# Substitutions in a minibinder against a ChsH2 OB-fold protein

The target was a ChsH2 C-terminal OB-fold domain-containing protein from Shouchella.

Target sequence: MNMPASRCPDCGRLFHSGKSYCPDCDRDTLDSIDLNGKGNVYSYTEIYAAPKRFAQQAPYLIVLVEMEHGLRVTGRMLNGPVQIGDRVELHKVENHCYYFAAL

Starting minibinder: NPLTFKEIMENLDSLVGLFVQIFAEKGYLKGVSADKDSKKFQELADYITESLLRMLKRHGGSASKKEEAEMKKAVEDLLAEYIEELKNN

Modelled complex:
Amino acid sequence: MNMPASRCPDCGRLFHSGKSYCPDCDRDTLDSIDLNGKGNVYSYTEIYAAPKRFAQQAPYLIVLVEMEHGLRVTGRMLNGPVQIGDRVELHKVENHCYYFAAL
Amino acid sequence: NPLTFKEIMENLDSLVGLFVQIFAEKGYLKGVSADKDSKKFQELADYITESLLRMLKRHGGSASKKEEAEMKKAVEDLLAEYIEELKNN
């Protein structure tokens, strides 16, 4: 899916879609845009299930994603495993969290 | 370009928030207070800190012992804030 984002009309800086002002320009109105939801895994870490929870549970993955438009965002992977450089795409936004899936 | 300690610290609030979201989903916060002297609190704070250090190392970064302690302190502060917010809901 495309990534909802905000863009300062004065300096062109990009922000998460929830951002309402540009701190560099003191502008309190940003343009709403949709950006390419593709990027690559910049870094990641794993959260395993509670120590005694077993069977078929995959680890939870927290990622830092380098988006094709240059913005780096934190989020979660829907599926793993991943390695640095893997191509990913935004799959959903839920409760202010970006969720990515492998391409 | 390797992930740096500074970049992790700049994103620390959002990263700790993701850990807390996952911990809440799995029930790991049950019975955990914002008391930094409690064993369960320290176990979660250590887990978050170690996971972030793994994230850093995977991208070729590193942290000194001083930087690790700085990260741990900041993680404790944020974790306590998030736990208090959940108690008020």

All structures and changes in binding described here were predicted by computation, and none was observed experimentally.

## Candidate 1: R58K

R58K, in the binder's second helix, scored above the starting design. Arginine had packed against and hydrogen-bonded to target Y44 and formed a salt bridge with target E46, whereas lysine kept only the packing. Elsewhere, binder L3 gained contact with target L64, and binder Y28 lost a hydrogen bond to the backbone of target A50. These contacts did not readily explain the gain, but suggested that the salt bridge was dispensable. This candidate became the parent sequence.

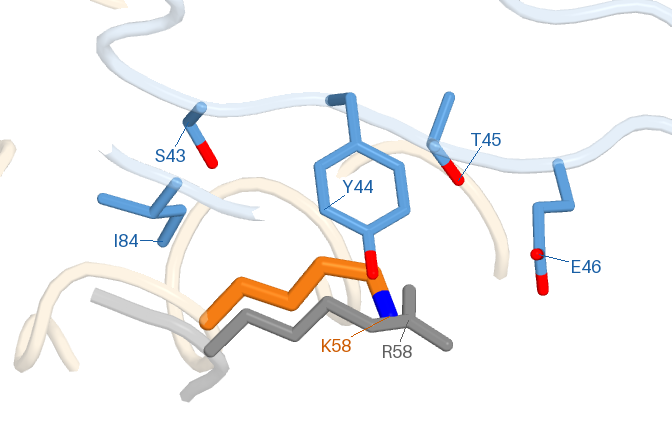
R58K near target Y44 and E46, with the old side chain in gray, the new one in orange and target residues in blue. The close-ups each come from a single predicted structure, whose polar contacts are dashed; the text goes by what most predictions agree on, which may be fewer bonds.

## Candidate 2: L3F

L3F, in the binder's N-terminal loop, was predicted to bind worse than the parent sequence. Leucine had rested against target Y42 and L64, and phenylalanine touched both while also reaching S43. The rigid ring may have fitted less comfortably than the smaller aliphatic side chain, despite its wider reach. L3 was retained.

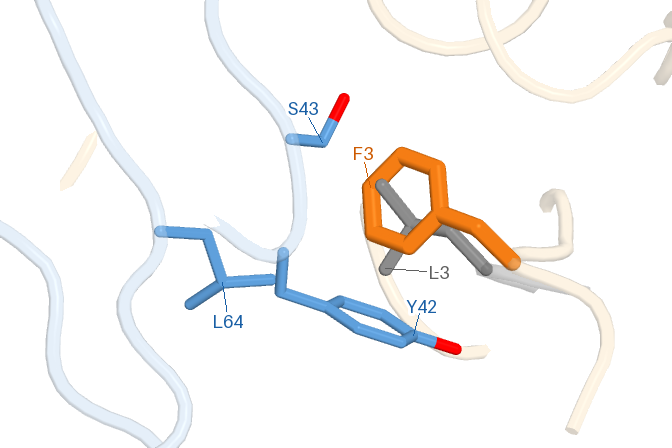
L3F beside target Y42, S43 and L64.

## Candidate 3: K26R

K26R, in the first helix, was predicted to be tolerated, with no clear gain. Lysine had lain against target Y60. Arginine preserved that contact and the positive charge, and extended to target A49. The extra reach apparently added little, and the parent sequence stayed as it was.

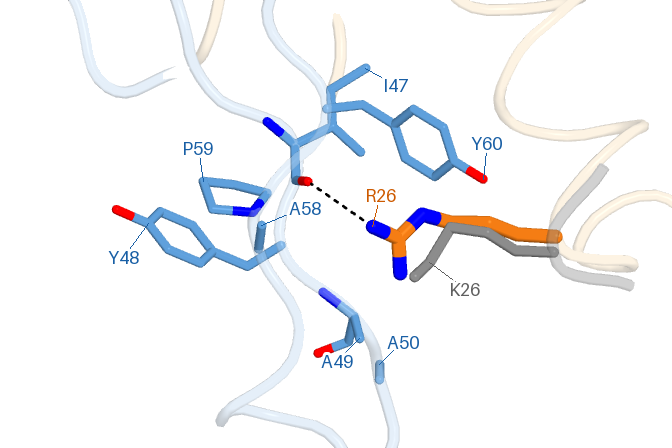
K26R with target A49, Y60 and their neighbors.

## Candidate 4: L18S, Y47S and M55P

With L18S, Y47S and M55P together, the modelled interface deteriorated severely, and the binder could not be placed reliably. In the parent sequence, L18 of the first helix had covered target I62, T74, G75, R76 and C97. On the second helix, Y47 had contacted target I47, A50 and the Y48 backbone, while M55 had lain across target S43, Y44, T45 and I62.

The serines removed much nonpolar surface, and proline, which lacks a backbone NH, can disrupt a helix. Any of these changes could have contributed, and all were discarded.

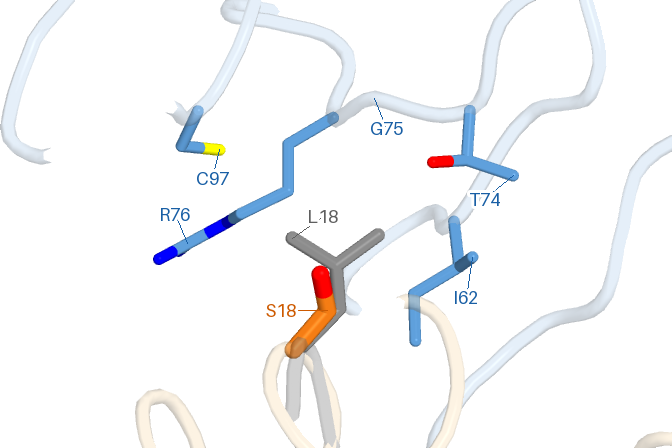
L18S near target I62, T74, G75, R76 and C97, with the variant superimposed on the earlier design's pose.

## Candidate 5: K26H, Y47R and M55K

The calculation strongly disfavored the combination of K26H, Y47R and M55K, and no dependable binding arrangement emerged. Histidine replaced the lysine beside target Y60, while positive charges replaced the tyrosine against target I47 and the methionine reaching target I62. Burying charges against nonpolar side chains is costly, which offered a plausible explanation, although the three effects could not be separated. The parent sequence was kept.

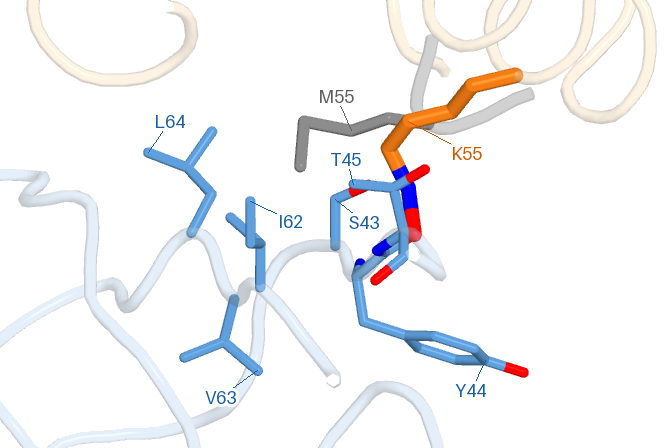
M55K near target S43, Y44, T45 and I62.

## Candidate 6: K26E

K26E scored about level with the parent sequence. Glutamate packed against target Y60, as lysine had, and added a hydrogen bond to it. Since neither arginine nor a reversal of charge made a clear difference, binder position 26 seemed to have little charge preference. The substitution was not adopted.

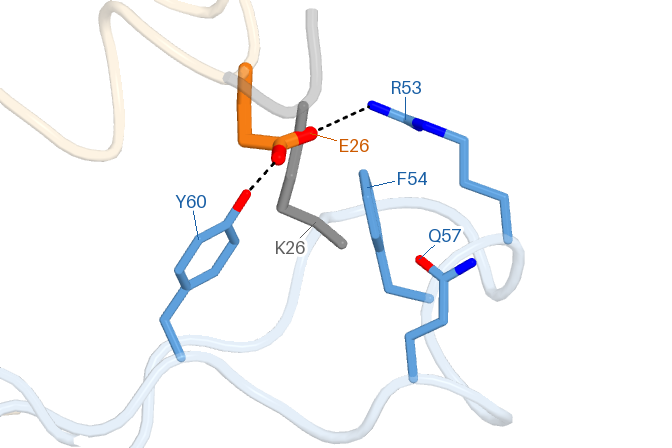
K26E with target R53, F54, Q57 and Y60.

## Candidate 7: S14D, K26A and H59Q

The modelled interface improved when S14D, K26A and H59Q were combined. In the first helix, S14 had hydrogen-bonded to target T74. Aspartate instead packed against T74 and engaged a target loop, through a hydrogen bond to H16 and a salt bridge with K19. Binder A26 still touched target Y60. In the second helix, Q59 reproduced the histidine's hydrogen bond to the target Y42 backbone and its packing against Y42 and I84.

The new charge pairing was an attractive explanation, but no substitution was tested alone. All three joined K58 in the new parent sequence.

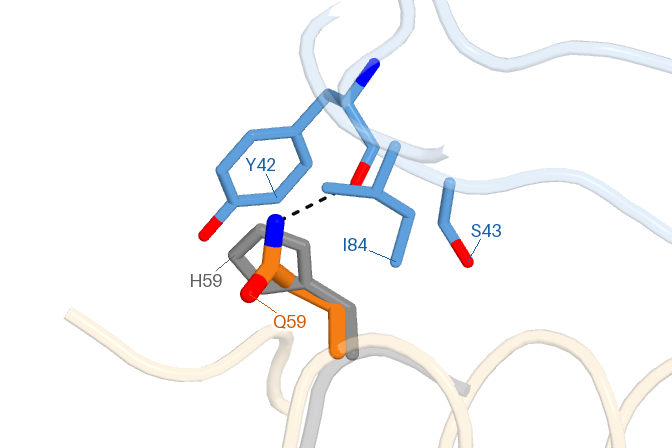
H59Q beside target Y42, S43 and I84.

## Candidate 8: I22W, S51K and K58W

The set of I22W, S51K and K58W scored far below the parent sequence. Binder I22, in the first helix, had nestled among target I47, Y60, I62 and R76. Tryptophan kept I47 and Y60 but exchanged the other two for Y48 and A49. In the second helix, a backbone hydrogen bond from S51 to target T45 gave way to a bond from K51 to the target E46 backbone, and W58 added target I84 to its Y44 contact.

Binder L18 also lost its packing on target T74 and R76, and binder Q21 switched its hydrogen bond from target R76 to Y60. Added bulk may have unseated the first helix, though no single substitution could be blamed. None was kept.

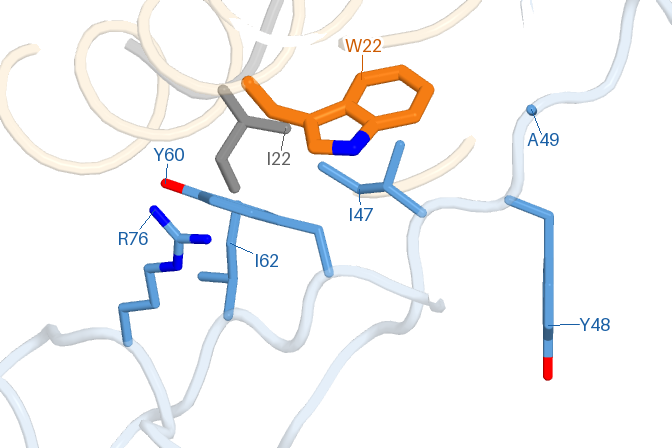
I22W among target I47, Y48, A49, Y60, I62 and R76.

## Candidate 9: S51A

S51A left predicted binding essentially unchanged. The hydrogen bond to target T45 came from the binder's backbone, so it survived the loss of the serine hydroxyl, and the alanine methyl group also packed against T45. Either small residue appeared to suit this spot, and the parent sequence retained serine.

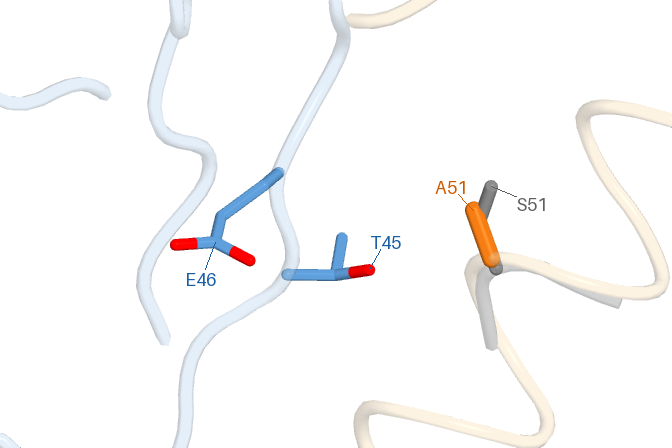
S51A next to target T45 and E46.

## Candidate 10: M55V

M55V was predicted to be highly damaging. Methionine had spanned target S43, Y44, T45 and I62, with a backbone hydrogen bond to S43, but valine only grazed T45 and I47. The binder shifted, rearranging the hydrogen bonds of its N1 and losing the packing of its L3 on target Y42 and its N11 on target T74. Nonpolar character alone was evidently insufficient, probably because short, branched valine lacked methionine's reach and flexibility. M55 stayed.

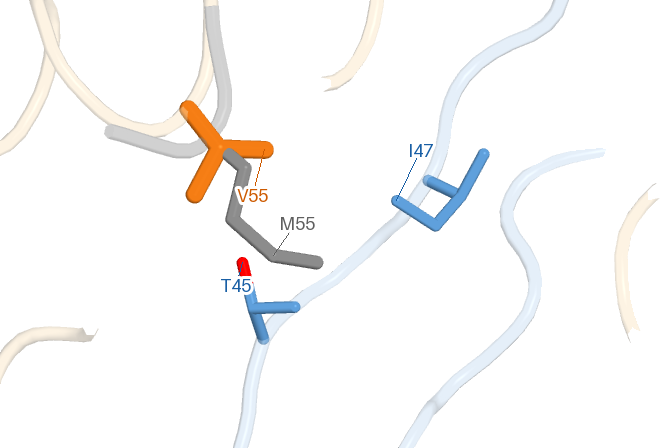
M55V near target T45 and I47, with the old binder superimposed on the new pose.

## Candidate 11: K58Q

K58Q was disfavored by the calculation. Glutamine kept lysine's packing on target Y44, reached I84, and hydrogen-bonded to S43 and the Y44 backbone. However, binder S51 lost its bond to target T45, binder M55 lost target I62, and binder Q59 lost target I84. The new local bonds, and a few gains elsewhere, may not have offset this loosening along the second helix. Lysine was retained.

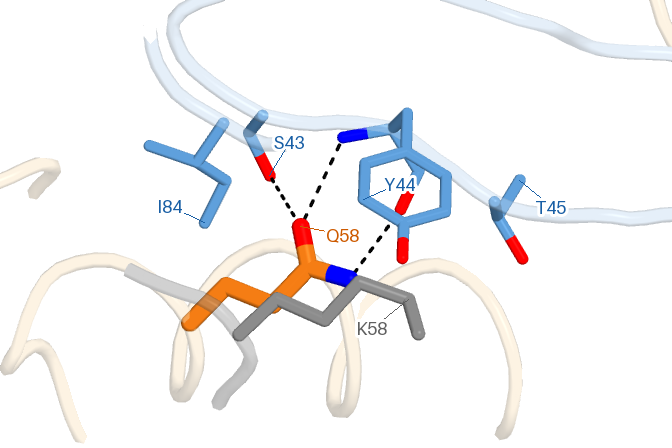
K58Q with target S43, Y44, T45 and I84.

## Candidate 12: L15F, M55R and K58E

A candidate carrying L15F, M55R and K58E was predicted to bind much worse than the parent sequence. In the first helix, F15 touched target I62 where leucine had touched T74. R55 packed against target Y44 and bonded to its backbone, but gave up methionine's contacts with S43, T45 and I62. E58 lost Y44 and found no lasting partner on the target. Losing methionine was a plausible cause, given the valine result, but was not isolated here. The set was dropped.

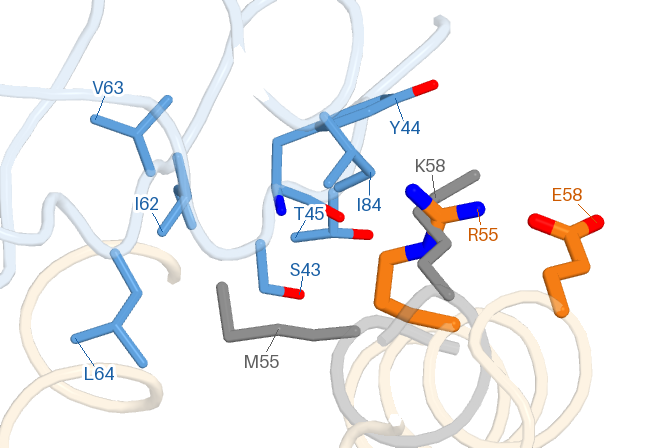
M55R and K58E near target S43, Y44, T45, I62 and I84.

## Candidate 13: M55H

On its own, M55H scored far below the parent sequence. Histidine packed against target Y44 and T45 and hydrogen-bonded to S43 and the Y44 backbone, but did not reach I62. Binder L3, D14 and L18 also lost contacts with target L64, H16 and C97, respectively. Like the valine result, this suggested a need for a long, flexible, nonpolar side chain, for which polar bonds were no replacement. Methionine was kept.

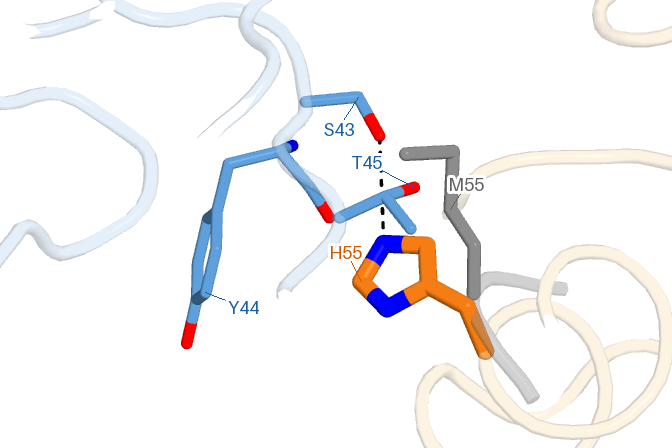
M55H beside target S43, Y44 and T45, with the old binder superimposed on the new pose.

## Candidate 14: Y47V

The modelled interface deteriorated with Y47V. Binder Y47 had packed against target I47 and hydrogen-bonded to the Y48 backbone, while valine only brushed those residues. New contacts from binder Y28 to target F54, and from binder R54 to the target E46 backbone, did not compensate. The ring's reach, its hydroxyl or both probably mattered, and tyrosine was retained.

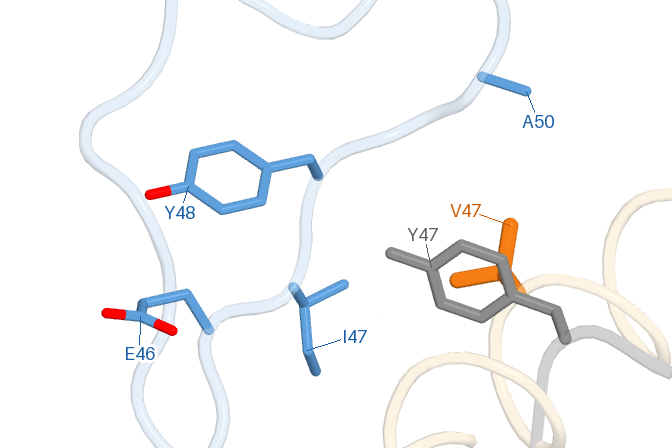
Y47V near target E46, I47, Y48 and A50.

## Candidate 15: Q59E

Q59E was predicted to bind worse than the parent sequence. Glutamate still touched target I84 but lost both the packing on Y42 and the hydrogen bond to its backbone. Glutamine and the original histidine can each donate a hydrogen bond, whereas charged glutamate cannot, so this site probably called for a donor. The substitution was set aside.

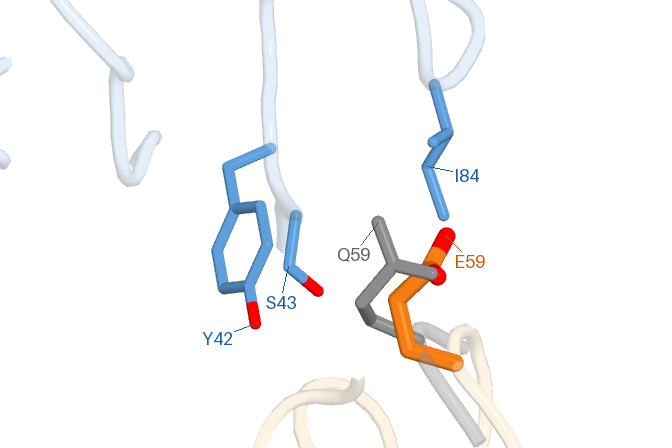
Q59E with target Y42, S43 and I84.

## Candidate 16: K58V

K58V was predicted to be tolerated, scoring about the same as the parent sequence. Valine preserved lysine's contact with target Y44 and added S43 and I84. A positive charge therefore seemed unnecessary at binder position 58. Both arginine and glutamine had hydrogen-bonded to the target yet scored below lysine, so polar bonds here showed no net benefit. The parent sequence kept K58.

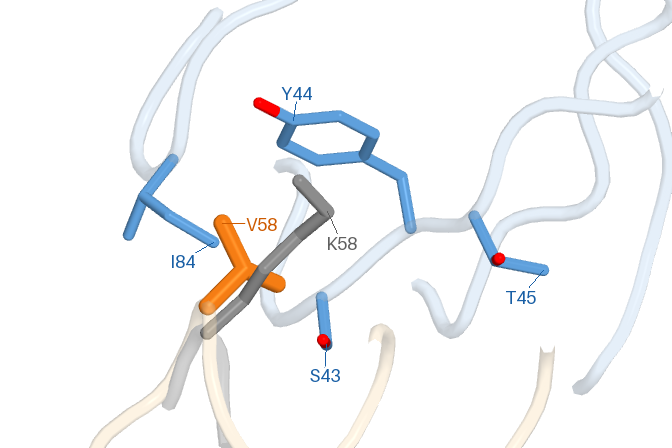
K58V beside target S43, Y44, T45 and I84.

## Candidate 17: E25R

The calculation showed no clear preference between E25R, in the first helix, and the parent sequence. Glutamate had formed a salt bridge with target R76. Arginine brought a like charge close to R76 but paired with target E94 instead. The new bridge may have balanced the loss and the repulsion, or neither pairing mattered much. E25 remained.

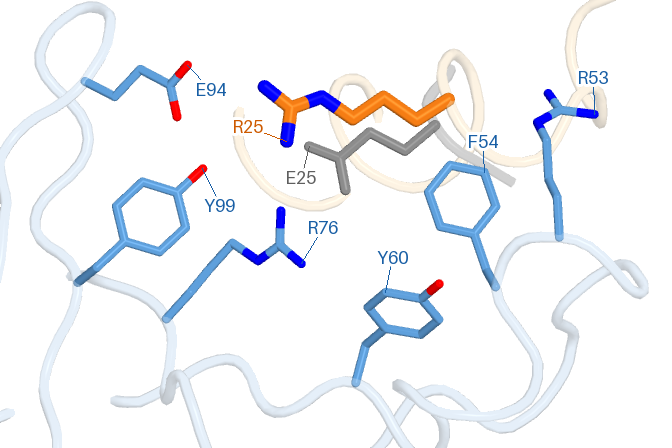
E25R among target R76, E94 and surrounding residues.

## Candidate 18: Y28L

Predicted binding held steady with Y28L, in the loop after the binder's first helix. Tyrosine and leucine both packed against target A49, suggesting that this contact needed neither an aromatic ring nor a hydroxyl. The substitution was not carried forward.

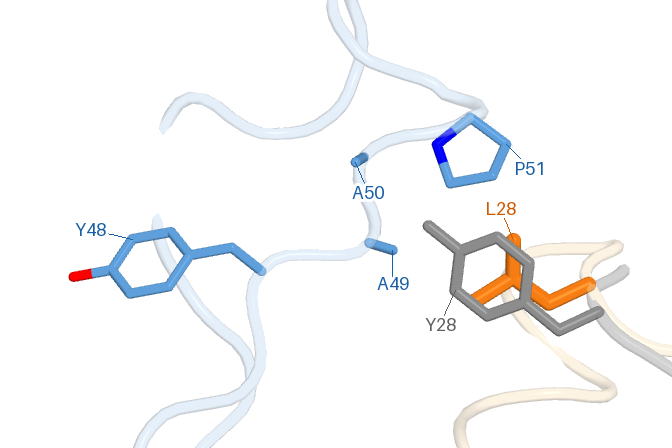
Y28L next to target Y48, A49, A50 and P51.

## The resulting design

The best design was candidate 7, carrying S14D, K26A, R58K and H59Q. It scored far above the starting design, and its interface was modelled with confidence.

Final sequence: NPLTFKEIMENLDDLVGLFVQIFAEAGYLKGVSADKDSKKFQELADYITESLLRMLKKQGGSASKKEEAEMKKAVEDLLAEYIEELKNN

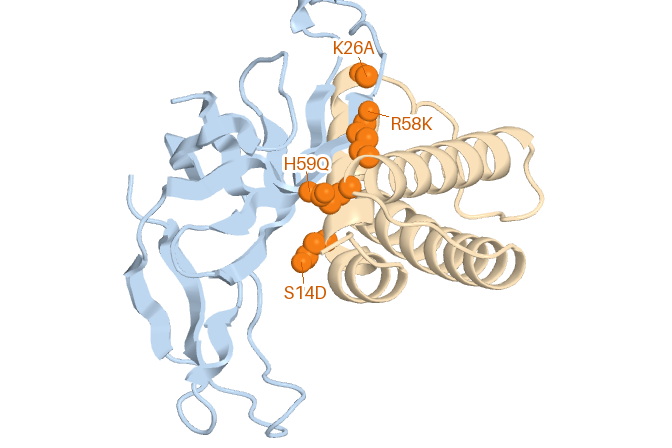
The final complex, with the target in pale blue, the binder in pale orange and side chains that differ from the start as orange spheres.

## What the predictions favored

The predictions favored two helices laid against the target's strands, with well-fitted nonpolar side chains around target I47 and I62. The clearest requirement was methionine at binder position 55, spanning target S43 to T45 and reaching I62. Binder L18, F19 and I22 supplied the first helix's central packing, although none was changed alone. Tyrosine was preferred to valine at binder position 47, and leucine to phenylalanine at position 3.

Around this core, the calculation favored a hydrogen-bond donor at binder position 59, facing the target Y42 backbone, and lysine or valine at position 58 against target Y44. Aspartate at binder position 14 complemented target H16 and K19, but was favored only as part of a combination. Binder positions 25, 26 and 28 accepted varied chemistry, and position 51 accepted serine or alanine.

The substitutions to avoid, by these predictions, were short or polar replacements for binder M55, a small side chain in place of Y47 and an acid at position 59. Combinations that put bulk or charge into the central packing also fared poorly. Added hydrogen bonds were no assurance of better predicted binding, especially when that packing was lost.